User: The target is an OmpA-like domain-containing protein from Gammaproteobacteria.

Target sequence: MDSLSLFDVGKWQLKAGSTRVLINALVGIKGRPGWLIIVAGHTDDTGNETANQLLSLKRAQSVRDWMRDTGEIPESCFAVQGYGETRPLKPNDTEEGRAANRRVEISLVPQVSACRLPGKNAVSPDVSDTLMQ

Starting binder sequence: DLEELRKIAEEFSGKVVEKDGEFTFRLKIDAESFIRLFEKLPDNVEVKLIFAKSKDGTLLVKVRPVN

The predicted pose of the binder on its target:
């Protein structure tokens, strides 16, 4: 059973078996309350780049939404990114490499104020102003 | 720091790759495996979980110091 491949081809609805994998990961994630959770979607290099960008973002959003609701984690703890095909993990010239690139990455980052900004997807006004100064 | 992470890697049966201060763990996807790893990791690391099709049903976990 390949539950680590979270989505069917071209889909952003989580596969039936993949939520069991995510539940197990969520146990560990909730052991680090207040950490920033960055969800990043990635594709291989097949298909249209703009469509891949959107697909990767929707996949990351689906994972964030599921984790937010199931884990009862404030939405301010999440940042969501869709990179499409622009950040390959492996070369795209083999099917094995393309399969490795079709992925979702969940990063847990220990930052002091990460989990306090409502509606954070990329930038909050307060954080942006401070950092740009 | 790195030495602490190396000791943790040895506990996971040497299935850990270290490169440029980043450690890649291969974990079976079950709650005990996640609890064991997360209980031992220090508070000053970034943890990245990579969900992709896998030949052996293992999750790649990358860990690096944030300082």
């Amino acid at each position: 059973m390949d539950s680590l491949s979270l989505f069917d081809v071209g889909k952003w609805q989580l596969k039936a078996g993949s939520t069991r994998v995510l539940i197990n990961a969520l146990v560990g994630i909730k052991g680090r309350p207040g950490w920033l959770i960055i969800v990043a979607g990635h594709t291989d290099d097949t298909g249209n780049e703009t469509a891949n960008q959107l697909l990767s973002l929707k996949r990351a959003q689906s994972v964030r939404d599921w984790m937010r609701d199931t884990g009862e984690i404030p939405e301010s703890c999440f940042a969501v990114q869709g990179y499409g095909e622009t950040r390959p993990l492996k070369p795209n010239d083999t099917e094995e490499g393309r399969a490795a690139n079709r992925r979702v990455e969940i990063s847990l980052v220990p930052q002091v104020s990460a989990c306090r900004l409502p509606g954070k997807n990329a930038v909050s006004p307060d954080v942006s102003d401070t950092l740009m100064q | 720091d790195l030495e602490e992470l190396r000791k943790i890697a040895e506990e996971f049966s040497g299935k850990v790759v270290e490169k440029d201060g980043e450690f890649t763990f291969r974990l079976k996807i079950d709650a005990e495996s996640f609890i064991r790893l997360f209980e031992k990791l220090p508070d000053n690391v970034e943890v990245k979980l990579i969900f992709a099709k896998s030949k052996d049903g293992t999750l790649l976990v990358k860990v690096r110091p944030v300082n």

All structures and outcomes here are inferred from computer predictions, not measured.

Could D30F with L49P give the binder a tighter hold on the target?

Model: No, the predicted hold is far looser, with no reliable bound arrangement. Binder D30 only grazes target N24, but L49, in the third strand, makes a backbone hydrogen bond to target I106. Proline lacks the amide hydrogen used in strand pairing, making it the likelier culprit, though the swaps are not separated.

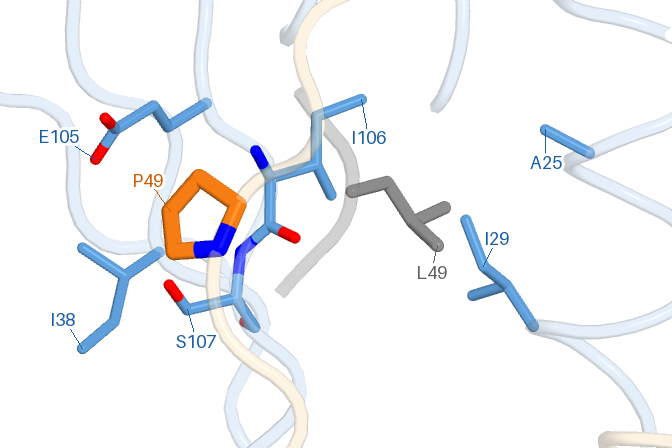
L49P is laid onto the earlier pose near target E105, I106 and S107, with the old side chain gray, the new one orange and target residues blue. Only one of the repeated predictions is pictured each time, with dashes for its possible hydrogen bonds; the text follows the consensus of the predictions, so the two can differ.

User: Following L41E, how does the binder compare with the incumbent, the best design so far?

Model: It is predicted to bind far worse. Binder L41 sits in a loop and hydrogen-bonds through its backbone to target R32, while this candidate finds no dependable placement. Glutamate might seem suited to a nearby arginine, but the greasy leucine may be needed to hold the loop in shape.

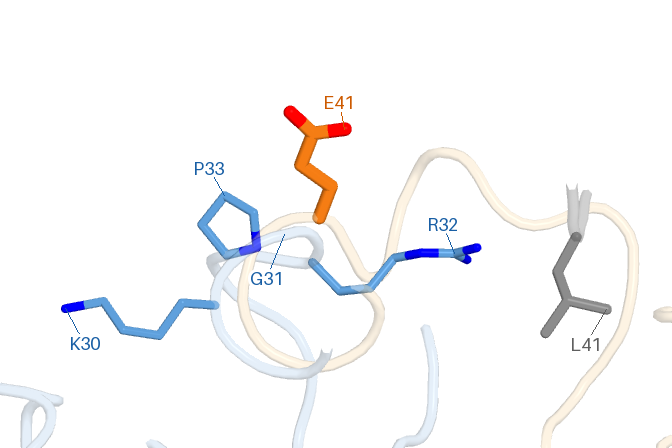
L41E is overlaid on the earlier pose near target K30, G31 and R32.

User: How does F51N change affinity?

Model: The prediction lowers it. On the binder's third strand, F51 rests against target L6, V21, L22 and I106 and pairs its backbone with V104. Asparagine keeps only the V21 contact, and neighboring A52 loses its backbone bond to target L4. A small polar group seems a poor filler for this hydrophobic patch.

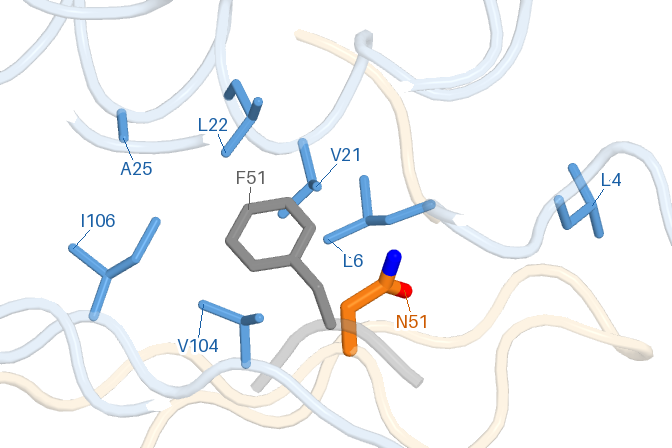
F51N is shown with target L6, V21, L22, V104 and I106.

User: Does binding survive L41P intact?

Model: No, modelled binding weakens sharply, and the complex becomes too uncertain to show the bond to target R32. Proline restricts the backbone and, like glutamate, removes the leucine side chain, so a disturbed binder loop could explain both results.

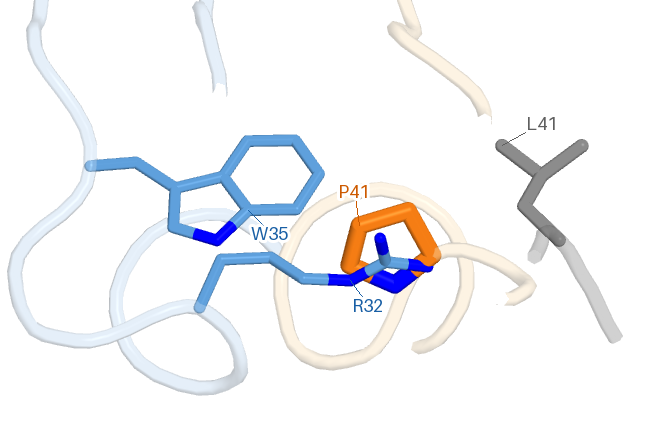
L41P is placed on the earlier pose beside target R32 and W35.

User: Is E46P bad news for binding?

Model: Yes, very bad news in the prediction. Binder E46 lies against target V109, next to where V47 pairs with the target's strand. With proline, no convincing complex emerges, perhaps because its ring distorts the start of that pairing.

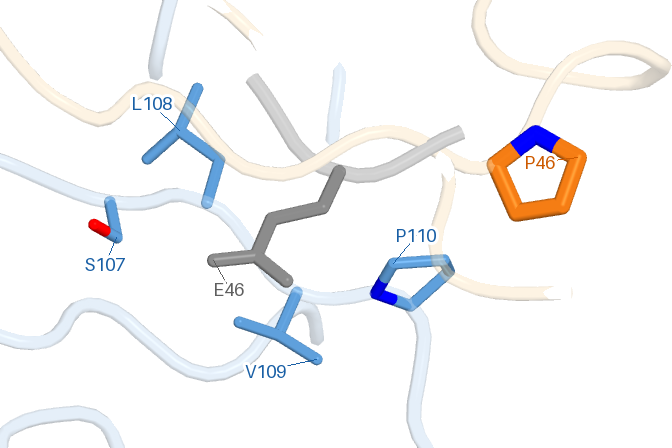
E46P is superimposed on the earlier pose near target L108, V109 and P110.

User: What are F34Y and L59V together likely to do to binding?

Model: They are predicted to enhance it, and this candidate becomes the incumbent. In the binder's second helix, Y34 lies against target N24 and A25, as phenylalanine did. In its fourth strand, the shorter V59 only brushes target L4, where leucine sat snugly. Binder A31 gains contact with target N24 and I50 with E105, while some other contacts fade. This pair alone cannot show which swap helps.

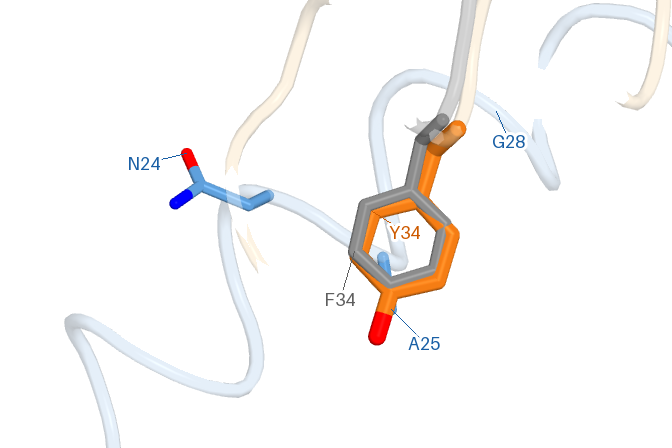
F34Y is shown beside target N24, A25 and G28.

User: Could K19R tighten the hold?

Model: No, the computed hold stays similar, so the incumbent stands. Position 19 is in the binder's first strand, where neither lysine nor arginine makes lasting contact with the target, and the positive charge is preserved.

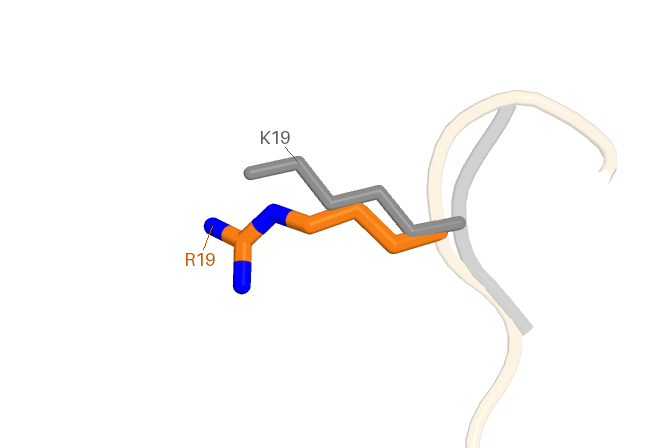
K19R is shown with no target residue near enough to draw.

User: Following Y34F, how does the binder compare with the incumbent?

Model: It is expected to bind worse. Both rings lie against target N24 and A25, and V59 is still present, so this reversal isolates a benefit from tyrosine. Its hydroxyl may suit the partly polar surroundings, although no specific hydrogen bond appears to explain the preference.

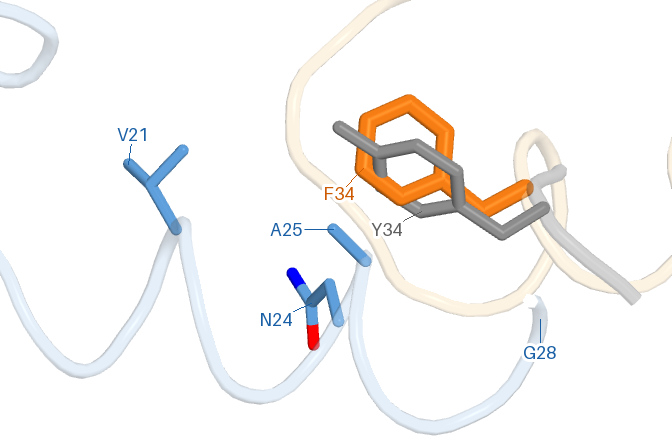
Y34F is shown with target V21, N24, A25 and G28.

User: How does D30T change affinity?

Model: It probably leaves predicted affinity unchanged, and the swap is not kept. Aspartate and threonine both just skim target N24 from a binder loop, suggesting that the negative charge contributes little here.

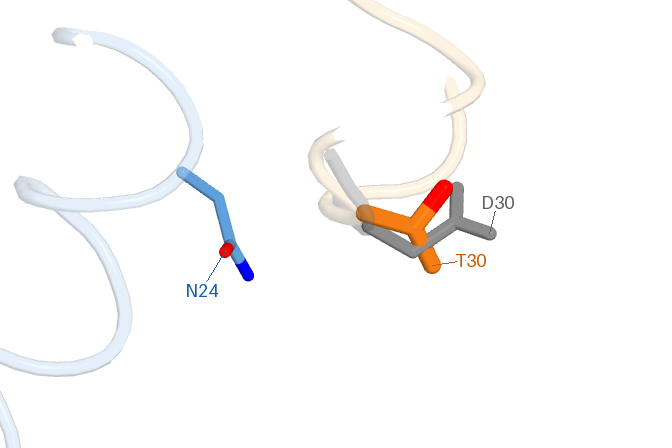
D30T is shown next to target N24.

User: Does binding survive D43L intact?

Model: Yes, modelled binding is about the same. In a binder loop, D43 lightly touches target R32, W35 and P110, whereas leucine settles against R32 and W35. The closer contact may be offset by losing a negative charge near arginine. The incumbent keeps D43.

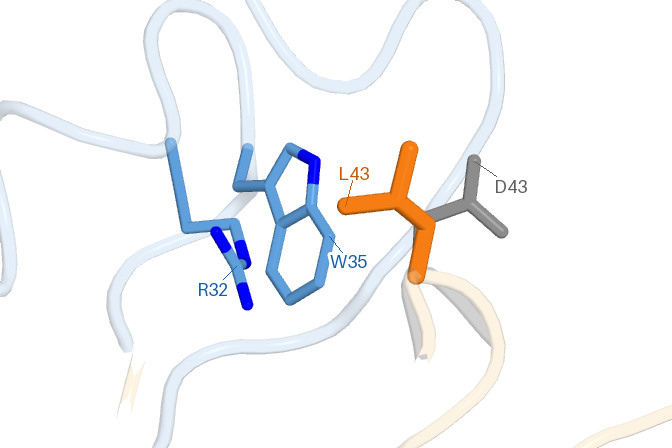
D43L is shown beside target R32 and W35.

User: Is I35M with F38Y bad news for binding?

Model: Yes, the predicted loss is large. Both lie in the binder's second helix. M35 still meets target V27, and Y38 keeps phenylalanine's contacts with target G28, R32 and L108, including the backbone bond to R32. Binder A31 loses touch with target N24. A hydroxyl near greasy L108 or the more flexible methionine could be costly, but the contacts neither explain the drop nor single out a swap.

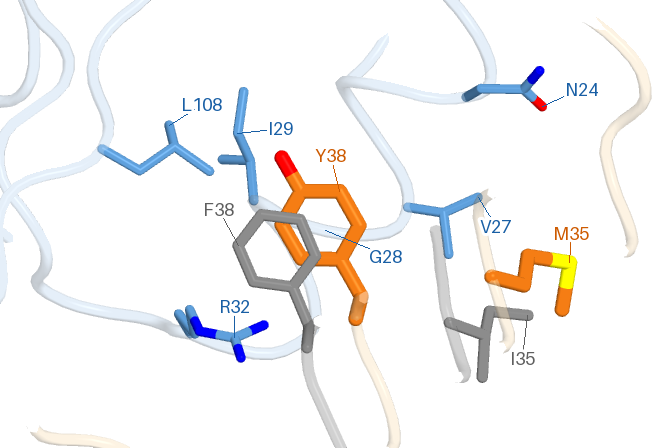
F38Y and I35M are shown with target V27, G28, R32 and L108.

User: What's A31L likely to do to binding?

Model: It is predicted to diminish it greatly. Binder A31, in the second helix, touches target N24, and leucine reaches V27 as well. However, binder Y34 loses target A25, F38 loses L108, and L41 loses its bond to R32. The extra bulk seems to push the helix out of its seat.

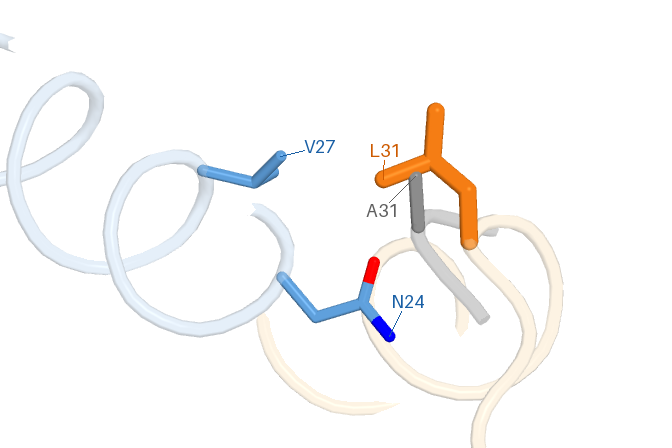
A31L is shown against target N24 and V27.

User: Could L49Y give a tighter hold?

Model: No, the modelled hold is much looser. Tyrosine retains leucine's backbone bond to target I106 and adds contact with A25, I106 and L108. Meanwhile, binder I29 and A31 lose their links to target N24, and Y34 loses A25. The ring probably crowds the binder's helix, so this position seems to need both a pairing backbone and a modest side chain.

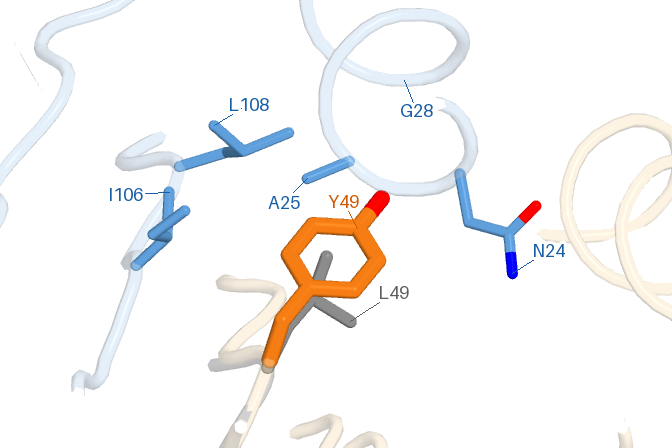
L49Y is shown among target A25, G28, I106 and L108.

User: Following L41Q and K48P, how does the binder compare with the incumbent?

Model: Its predicted binding is far worse, with no trustworthy docking. In the incumbent, L41 bonds to target R32, and K48 forms a salt bridge with target E105. This candidate replaces the loop leucine, removes that charge and puts proline in the pairing strand. Either swap could be enough.

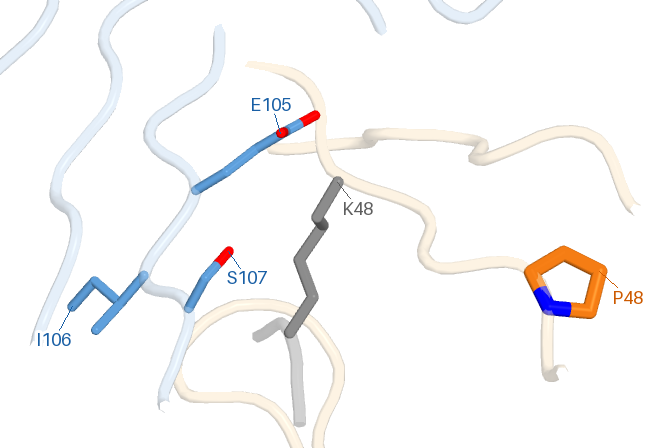
K48P is laid over the earlier pose near target E105, I106 and S107.

User: How does I29A change affinity?

Model: The prediction raises it, making this candidate the incumbent. In the binder loop before the second helix, alanine keeps isoleucine's contact with target L4 and its backbone bond to N24. The smaller side chain may let the loop settle more easily, but the unchanged contacts leave the reason open.

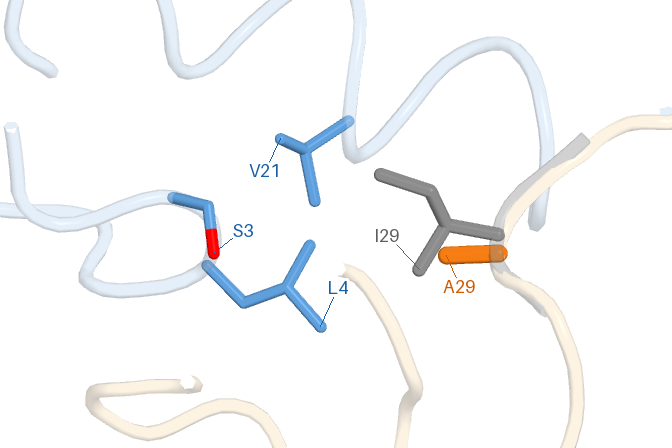
I29A is shown near target S3, L4 and V21.

User: With A29 in place, does binding survive Y34F intact?

Model: No, computed binding weakens. The ring still meets target N24 and A25, but binder I50 loses target E105 and K53 loses A99, while other contacts form. Tyrosine is thus favored in both backgrounds, possibly through a subtle effect on how the binder sits.

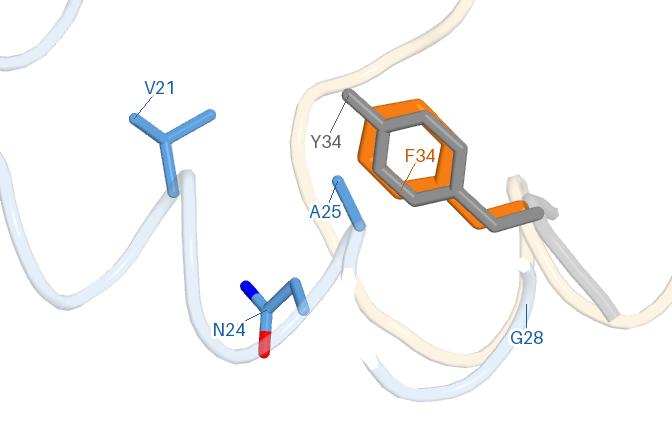
Y34F in the A29 binder is shown with target V21, N24, A25 and G28.

User: Is I35P bad news for binding?

Model: Yes, predicted binding falls. Binder I35 rests on target V27, which proline hardly reaches, and A31 loses target N24. Proline probably disturbs the helix as well as shrinking the hydrophobic contact. A new salt bridge from binder D43 to target R32 does not make up the difference.

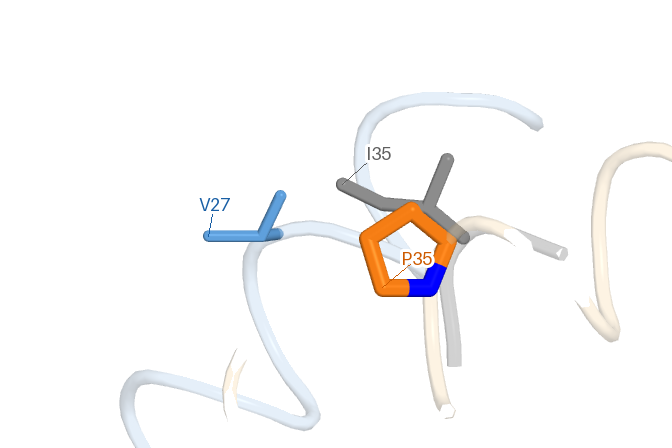
I35P is shown beside target V27.

User: What are D30T and D43L together likely to do?

Model: They are expected to diminish binding. Binder T30 grazes target N24 as aspartate does, but L43 now only brushes R32 and P110, without settling on W35. Binder I50 also loses target E105. Each swap was neutral alone before I29A, so either the combination or the changed background could be responsible.

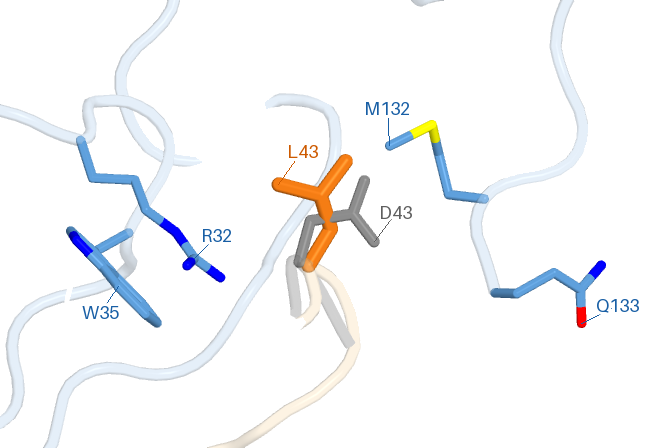
D43L is shown with target R32, W35, M132 and Q133.

User: Could K48L tighten the hold?

Model: No, the predicted hold is far looser, with no credible bound structure. Binder K48 lies against target E105 and pairs with its charge. Leucine suits a strand but cannot form that salt bridge, which suggests that the charge pairing matters in its own right.

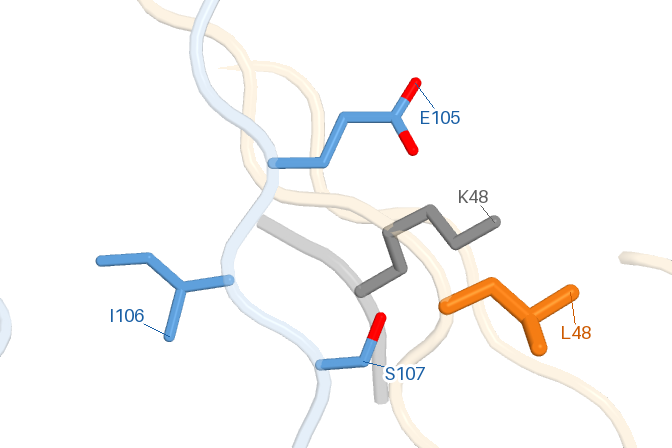
K48L is overlaid on the earlier pose near target E105, I106 and S107.

User: Which design comes out best overall?

Model: The one carrying I29A, F34Y and L59V. It is predicted to bind far better than the start, with a confidently modelled interface.

Final binder sequence: DLEELRKIAEEFSGKVVEKDGEFTFRLKADAESYIRLFEKLPDNVEVKLIFAKSKDGTVLVKVRPVN

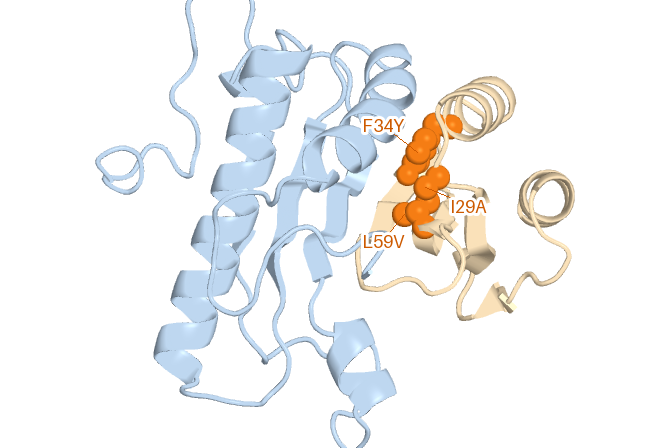
The whole final complex shows the target in pale blue and the binder in pale orange, with side chains that differ from the start as orange spheres.

User: What does this target want from a binder?

Model: The predictions favor a strand that pairs with the target's own, through backbone bonds from binder V47, L49 and F51 to target L108, I106 and V104. Along it, they favor positively charged K48 opposite target E105, moderately sized L49, and a large hydrophobic F51 against target L6, V21, A25 and I106.

Beside that strand, they favor a closely seated binder helix, with small A31 near target N24, tyrosine at 34 over N24 and A25, and hydrophobic I35 on V27. Binder F38 covers target G28, R32 and L108, though it is never varied alone. In the flanking loops, alanine is preferred to isoleucine at 29, and leucine is best kept at 41, whose backbone bonds to target R32. The contribution of V59 remains unresolved.

They argue against proline in the pairing strand, the helix or position 41, extra bulk at 31 or 49, a small polar residue at 51, and losing the charge at 48. Added contact at one position is no gain if it unseats the rest of the interface.